Side-chain changes in a minibinder against a Bacillota protein

The starting design is a helical minibinder of 77 residues, which sits against its target through its first two helices and the loop between them. The target is a formylmethanofuran dehydrogenase subunit E domain-containing protein from unclassified Bacillota, or possibly one domain of it. All structures and effects on binding described here are computed, and none is measured.

Target sequence: MNYAVPDDLQGLMNYHGHLCFGVLLGYKACKYAEEIIGRSDNMMVLIENGACDRDAVKFLLDCTIENGKLINRQGKTQSWSVYNKDEGEGVRLTVNPNLANQLPKDKDQAMGFIMEMPGNLLFNVEPFNCGCH

Starting binder sequence: PPNIRLSEFEREVLEAFLNGEYIQDVVLYLTIKRILRRAGARRMLRRLREAVAEPDERERDRRLKELAREILRADRQ

In silico complex, binder last:
Amino acid sequence: MNYAVPDDLQGLMNYHGHLCFGVLLGYKACKYAEEIIGRSDNMMVLIENGACDRDAVKFLLDCTIENGKLINRQGKTQSWSVYNKDEGEGVRLTVNPNLANQLPKDKDQAMGFIMEMPGNLLFNVEPFNCGCH
Amino acid sequence: PPNIRLSEFEREVLEAFLNGEYIQDVVLYLTIKRILRRAGARRMLRRLREAVAEPDERERDRRLKELAREILRADRQ
Repeated sequence: MNYAVPDDLQGLMNYHGHLCFGVLLGYKACKYAEEIIGRSDNMMVLIENGACDRDAVKFLLDCTIENGKLINRQGKTQSWSVYNKDEGEGVRLTVNPNLANQLPKDKDQAMGFIMEMPGNLLFNVEPFNCGCH
Repeated sequence: PPNIRLSEFEREVLEAFLNGEYIQDVVLYLTIKRILRRAGARRMLRRLREAVAEPDERERDRRLKELAREILRADRQ
């Protein structure tokens, strides 16, 4: 694998302490959501079954449980629901169910494959309307 | 005509749609909406709302493609 790591991903890896699938998927989800609905100081994120990916949301979007902009709860699948309150728009991202069948067995090669994969192939996207108060 | 400047992502979405490549409906709609809101293009925003409300899939697709072409032409100006 000879891919350059983007500067913001390198920063996230330093923040989290390493690179794992959860951090990488969280990174890609945040980046793709931002492309679609933009970024503002008034973002809200709902994660289902979050783990390492929570650090991606904290680092990239400044949405934390502590500042009230991140909610993490249990659900049937891993998801990231991102809402831009300034635009009134939101999206819910879930991983494409066919992704696992496409990944190399080697962990490092699988990470590289995900890193290069465009967001429209990684994620199914649904509208998300924030129900928060 | 409105002054439209597209990001690389925005251009890729519109071009993929016009080329018949797969683009999820919500990604297309929100991308067009953001472009038009940023440009202050009120008449085109009205047309987007009307296109989304069109119940016939073929006619909806035609109207959305027409908007995408107009946006790409305006960006090239």

In the binder's first helix, Phe9 rests against the target's helical residues Tyr32, Glu35 and Ile36. Gln24, in the loop, hydrogen-bonds to the target backbone. Along the second helix, Val26 lies against target Val125, Glu126 and Pro127, Val27 meets target Ile36 and Val125, and Leu30 meets target Ile36 and Glu89. Farther on, binder Arg34 touches target Ile37, while binder Lys33 and Arg37 form salt bridges with target Glu89 and Glu87, respectively.

Each variant changes the binder and is compared with the running best, which at first is the starting design.

What happens when arginine 37, in the second helix, changes to asparagine?

Prediction: Predicted affinity falls. The arginine pairs with the charge of target Glu87 and hydrogen-bonds to its backbone, whereas asparagine makes no lasting contact. A short, neutral side chain probably cannot reach this acidic loop. The change is dropped.

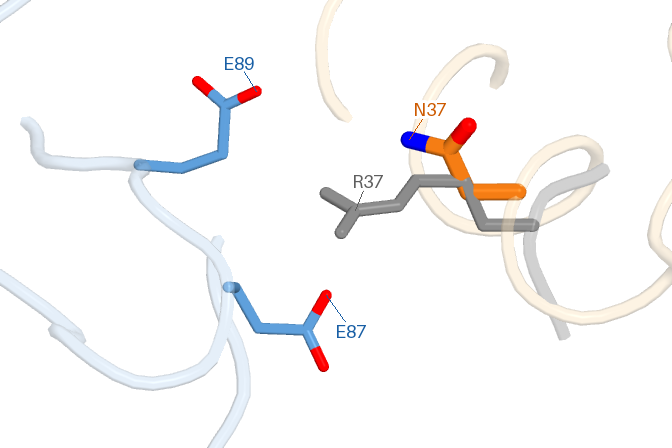
Arginine 37 to asparagine, with the old side chain in gray, the new one in orange, and target Glu87 and Glu89 in blue. The close-ups each come from a single predicted structure, whose polar contacts are dashed; the description keeps to bonds found in a majority of the models.

How does the design fare with leucine 30 to alanine, in the same helix?

Prediction: There is a large predicted loss. Leucine lies against target Ile36 and Glu89, and with alanine the binder can no longer be placed reliably. A lone methyl group may leave too much of that space empty. Leu30 stays.

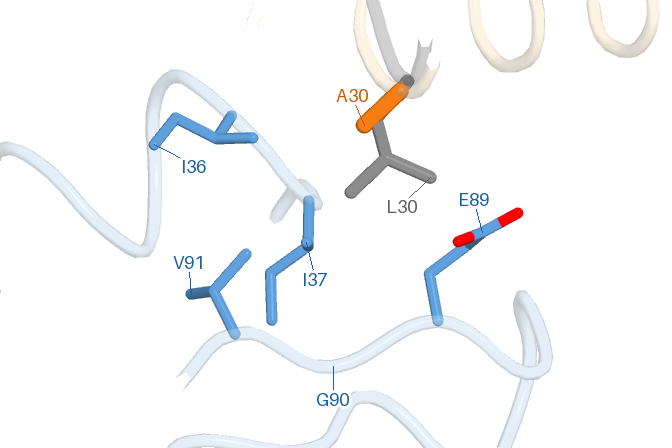
Leucine 30 to alanine, with target Ile36, Ile37, Glu89, Gly90 and Val91.

What follows from changing phenylalanine 9 to leucine, in the first helix?

Prediction: Predicted binding is much weaker. The ring covers target Tyr32, Glu35 and Ile36, but the leucine variant has no dependable position on the target. Both residues are hydrophobic, which suggests that the ring's size or flatness matters too. Phe9 is kept.

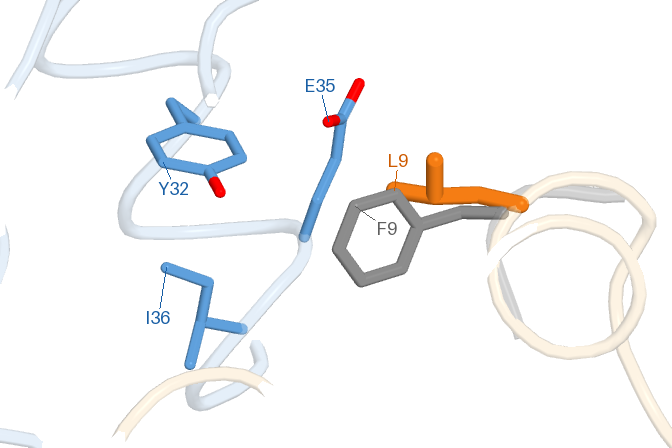
Phenylalanine 9 to leucine, beside target Tyr32, Glu35 and Ile36.

What does changing arginine 37 to glutamate do?

Prediction: Predicted affinity falls sharply. The salt bridge and backbone hydrogen bond to target Glu87 give way to a negative charge beside that acidic residue, and binder Lys33 stops packing against target Glu89. Repulsion plausibly explains why this costs more than neutral asparagine. Arg37 remains.

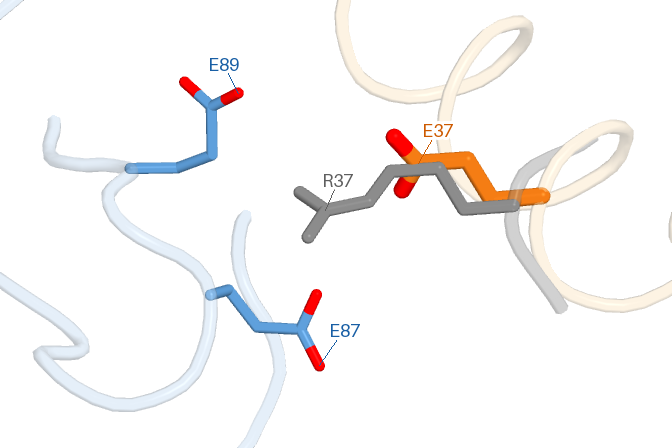
Arginine 37 to glutamate, near target Glu87 and Glu89.

What if phenylalanine 9 changes to glycine?

Prediction: The predicted loss is large. No side chain is left to cover target Tyr32, Glu35 and Ile36, and the binder's placement becomes uncertain. Glycine's flexibility may also loosen the first helix. The change is discarded.

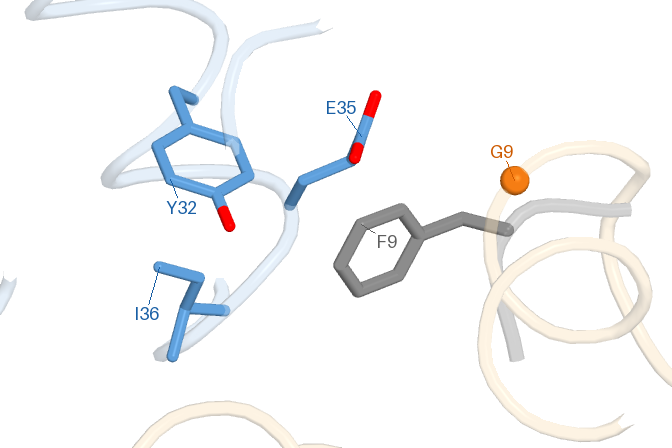
Phenylalanine 9 to glycine, with target Tyr32, Glu35 and Ile36.

In the loop, what is the effect of glutamine 24 to isoleucine?

Prediction: Predicted binding is far weaker. Glutamine hydrogen-bonds to the backbone of target Phe123 and Val125 and rests against Asn124 and Val125. With isoleucine, no clear arrangement of the complex emerges, perhaps because a hydrocarbon side chain cannot form those bonds. The starting design remains the running best.

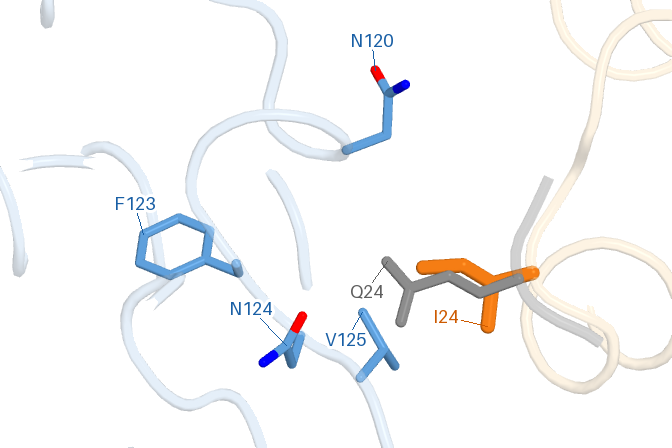
Glutamine 24 to isoleucine, with target Asn120, Phe123, Asn124 and Val125.

What is the effect of glutamine 24 to asparagine?

Prediction: Predicted affinity rises. The shorter amide keeps the backbone hydrogen bond and packing at target Val125, while giving up the contacts with Phe123 and Asn124. Taken with the isoleucine result, this suggests that an amide suits the exposed backbone, though the contacts do not explain why the shorter one does better. Asn24 is carried forward in the new running best.

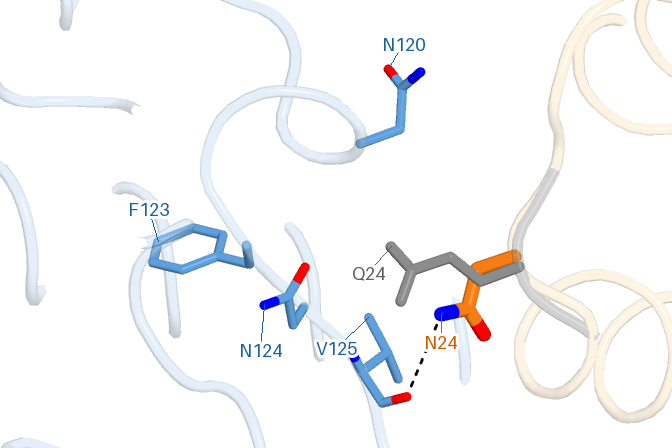
Glutamine 24 to asparagine, with target Asn120, Phe123, Asn124 and Val125.

How does this design respond to phenylalanine 9 to tryptophan?

Prediction: A large predicted loss follows. Tryptophan still meets target Tyr32 and Glu35 but loses Ile36. A salt bridge that binder Arg37 makes with target Glu89 in the running best also disappears, so the bulkier ring may shift how the binder sits. Phe9 stays.

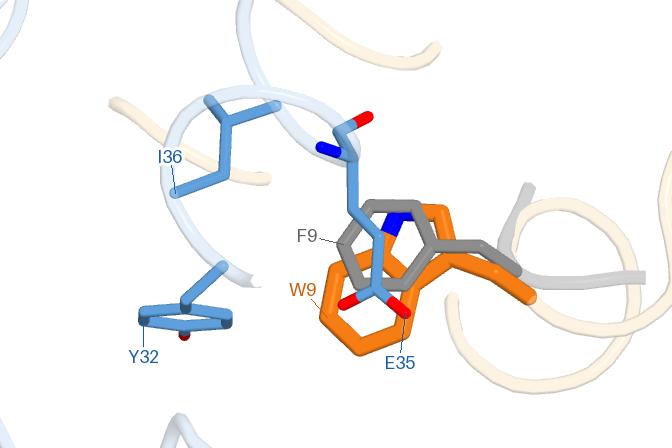
Phenylalanine 9 to tryptophan, beside target Tyr32, Glu35 and Ile36.

What comes of arginine 49 to aspartate, in the third helix?

Prediction: Predicted affinity is about the same. Neither residue has a steady contact with the target, which probably explains why reversing the charge matters so little here. The change is not carried forward.

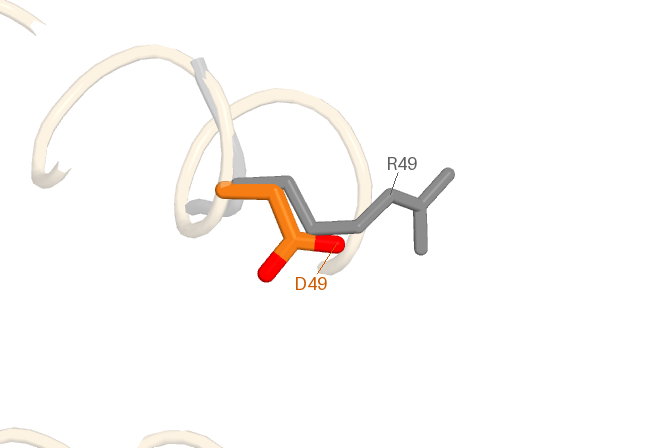
Arginine 49 to aspartate, with no target residue near enough to draw.

With Asn24 in place, what does phenylalanine 9 to leucine do?

Prediction: Predicted binding is again much weaker. The ring's fit against target Tyr32, Glu35 and Ile36 gives way to an uncertain placement of the whole binder. The altered loop does not appear to make the ring dispensable, and Phe9 is retained.

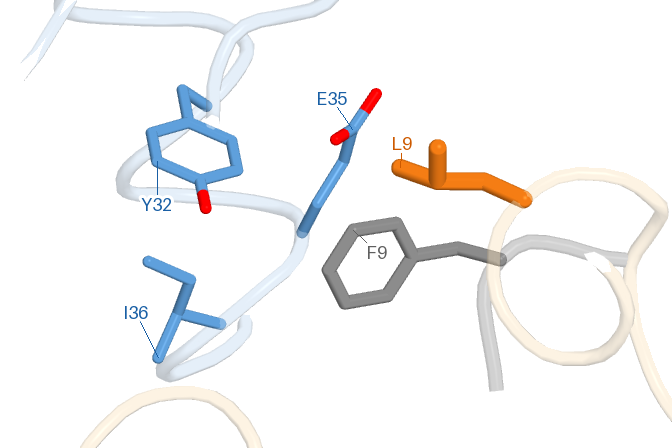
Phenylalanine 9 to leucine, with target Tyr32, Glu35 and Ile36.

What happens when leucine 30 changes to asparagine?

Prediction: Predicted affinity falls steeply. Like leucine, asparagine touches target Ile36 and Glu89. Elsewhere, however, binder Phe9 loses target Ile36, binder Val26 loses target Glu126, and binder Arg37 loses its salt bridge to target Glu89. A polar amide is probably a poor partner for Ile36 and may unsettle the wider interface. Leu30 is kept.

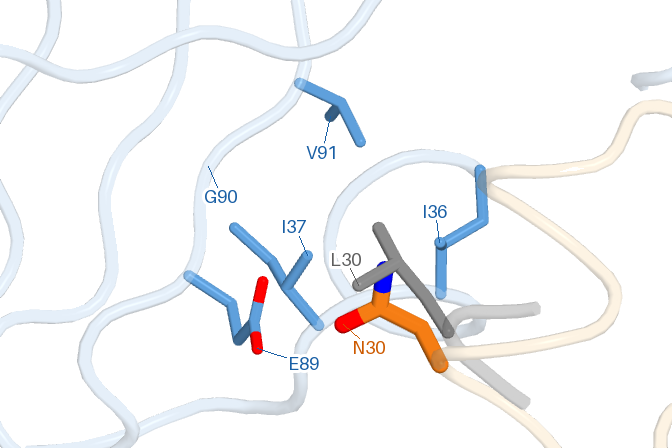
Leucine 30 to asparagine, with target Ile36, Ile37, Glu89, Gly90 and Val91.

How does valine 26 to threonine fare, early in the second helix?

Prediction: Predicted binding is essentially unchanged. Threonine keeps valine's contacts with target Val125 and Pro127, though not with Glu126. The two side chains share a branched shape, which seems sufficient here despite the added hydroxyl. The running best keeps Val26.

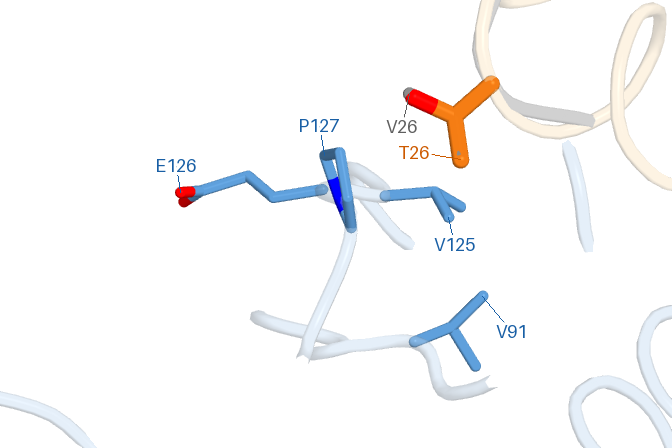
Valine 26 to threonine, with target Val91, Val125, Glu126 and Pro127.

Farther along that helix, what if arginine 34 changes to histidine?

Prediction: The result is a large predicted loss. Arginine rests against target Ile37, whereas histidine only grazes Ile36, Ile37, Gly38 and Glu87. Binder Arg37 gains packing against target Glu87 but loses its salt bridge to Glu89, and binder Val26 loses target Glu126. Histidine, shorter and mostly uncharged, may lack the reach and charge this site favors. Arg34 stays.

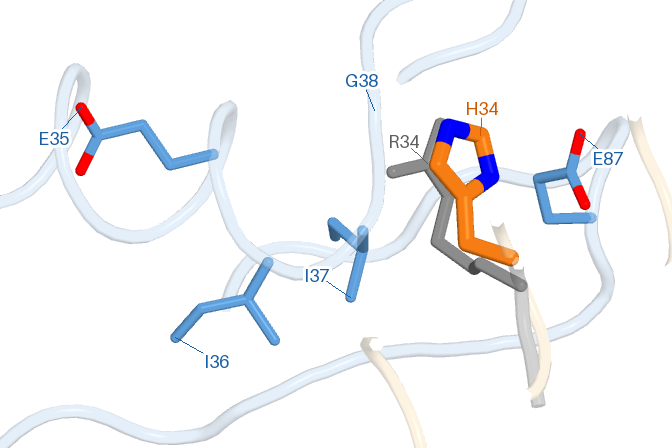
Arginine 34 to histidine, with target Glu35, Ile36, Ile37, Gly38 and Glu87.

What follows from arginine 37 to tyrosine?

Prediction: Predicted binding is weaker. Tyrosine finds no stable contact, so the salt bridges to target Glu87 and Glu89 and the hydrogen bond to the Glu87 backbone are lost. Binder Arg34 now packs against Glu87 and pairs with its charge, apparently without making up the difference. Bulk seems no substitute for positive charge, and Arg37 remains.

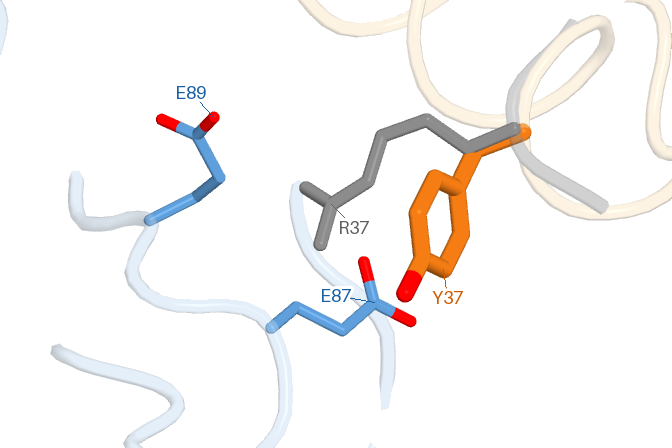
Arginine 37 to tyrosine, near target Glu87 and Glu89.

What comes of glutamate 10 to glutamine, in the first helix?

Prediction: There is a predicted gain. Neither residue holds a contact with the target, but binder Arg34 acquires a salt bridge with target Glu87. Removing a negative charge may free Arg34 from an attraction within the binder, or ease repulsion from the acidic target surface, although the contacts establish neither explanation. Gln10 joins Asn24 in the running best.

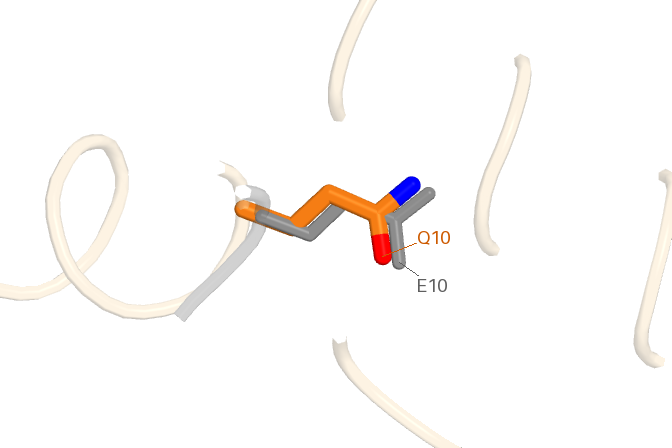
Glutamate 10 to glutamine, with no target residue near enough to draw.

With Gln10 in place, how does valine 26 to threonine fare?

Prediction: Predicted affinity again holds about level. As before, the contacts with target Val125 and Pro127 persist and the one with Glu126 goes, suggesting that it contributes little by itself. Val26 is retained.

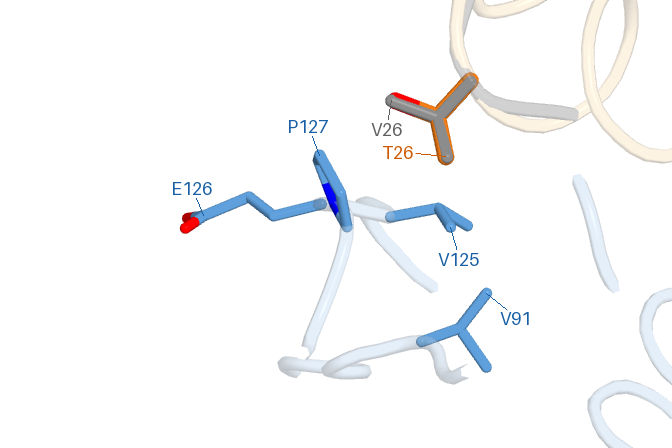
Valine 26 to threonine, beside target Val91, Val125, Glu126 and Pro127.

On the same running best, what does phenylalanine 9 to tryptophan do?

Prediction: Predicted affinity falls a long way. This time tryptophan keeps target Glu35 and Ile36 but loses Tyr32, and the salt bridge from binder Arg34 to target Glu87 breaks. Neither tryptophan variant covers the whole patch as phenylalanine does, which points to a mismatch of shape. The change is dropped.

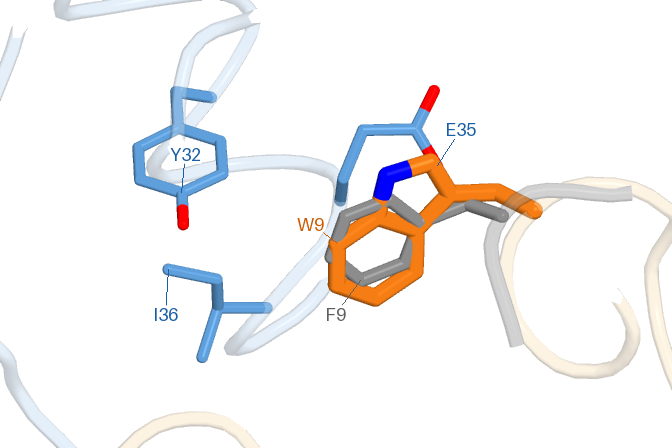
Phenylalanine 9 to tryptophan, with target Tyr32, Glu35 and Ile36.

What happens when leucine 30 changes to isoleucine?

Prediction: Predicted binding stays much the same. Isoleucine keeps target Ile36 and Glu89 and adds Ile37. Binder Arg34 gains a hydrogen bond to the backbone of target Ile36 and packing against Glu87, but these additions bring no clear benefit. Set beside alanine and asparagine, the result suggests that hydrophobic bulk is what matters here. Leu30 stays.

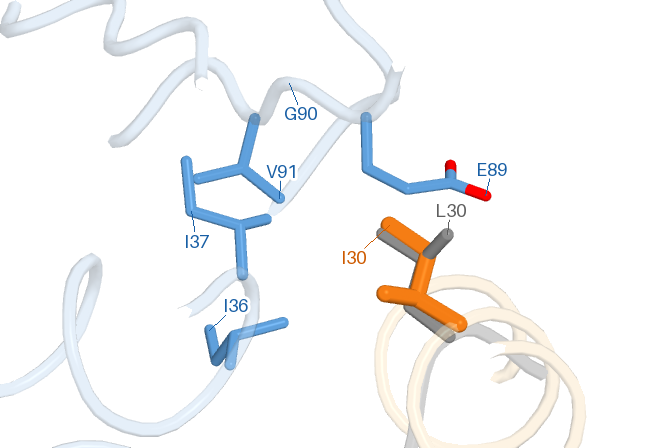
Leucine 30 to isoleucine, with target Ile36, Ile37, Glu89, Gly90 and Val91.

What is the effect of arginine 46 to alanine, in the third helix?

Prediction: There is no appreciable predicted gain or loss. Neither side chain engages the target steadily, so trimming this one probably leaves the interface undisturbed. The change is not kept.

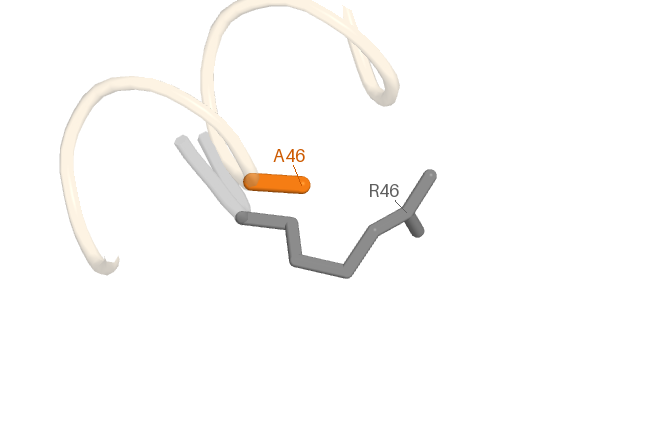
Arginine 46 to alanine, with no target residue near enough to draw.

The best design overall carries glutamine 24 to asparagine and glutamate 10 to glutamine. Its predicted binding is much stronger than that of the starting design, and its interface is modelled with confidence.

Final binder sequence: PPNIRLSEFQREVLEAFLNGEYINDVVLYLTIKRILRRAGARRMLRRLREAVAEPDERERDRRLKELAREILRADRQ

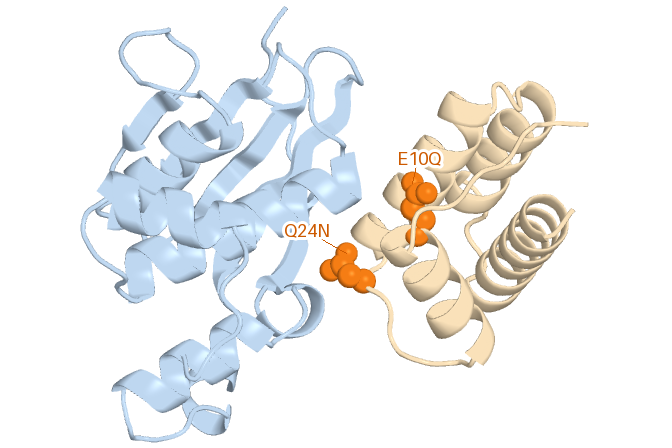
The whole final complex, with the target in pale blue, the binder in pale orange, and the side chains that differ from the start as orange spheres.

Against this target, the predictions favor a closely fitted hydrophobic patch around target Ile36. Binder position 9 prefers phenylalanine over glycine, leucine or tryptophan, and position 30 calls for a sizeable nonpolar side chain, either leucine or isoleucine. Beside target Val125, binder position 26 accepts valine or threonine, while position 24 favors an amide that can hydrogen-bond to the backbone, with asparagine ahead of glutamine.

Facing target Glu87 and Glu89, the predictions favor long, positive side chains, with arginine at binder positions 34 and 37. Neutral glutamine is preferred to glutamate at position 10, even without a steady target contact. Binder Val27 and Lys33 also lie in the interface but are untested, and the changes at 46 and 49 make little difference. The changes to avoid are those that resize the ring at 9, shrink or add polarity at 30, put a hydrocarbon in place of the amide at 24, or remove either interface arginine, with an acid at 37 especially unfavorable.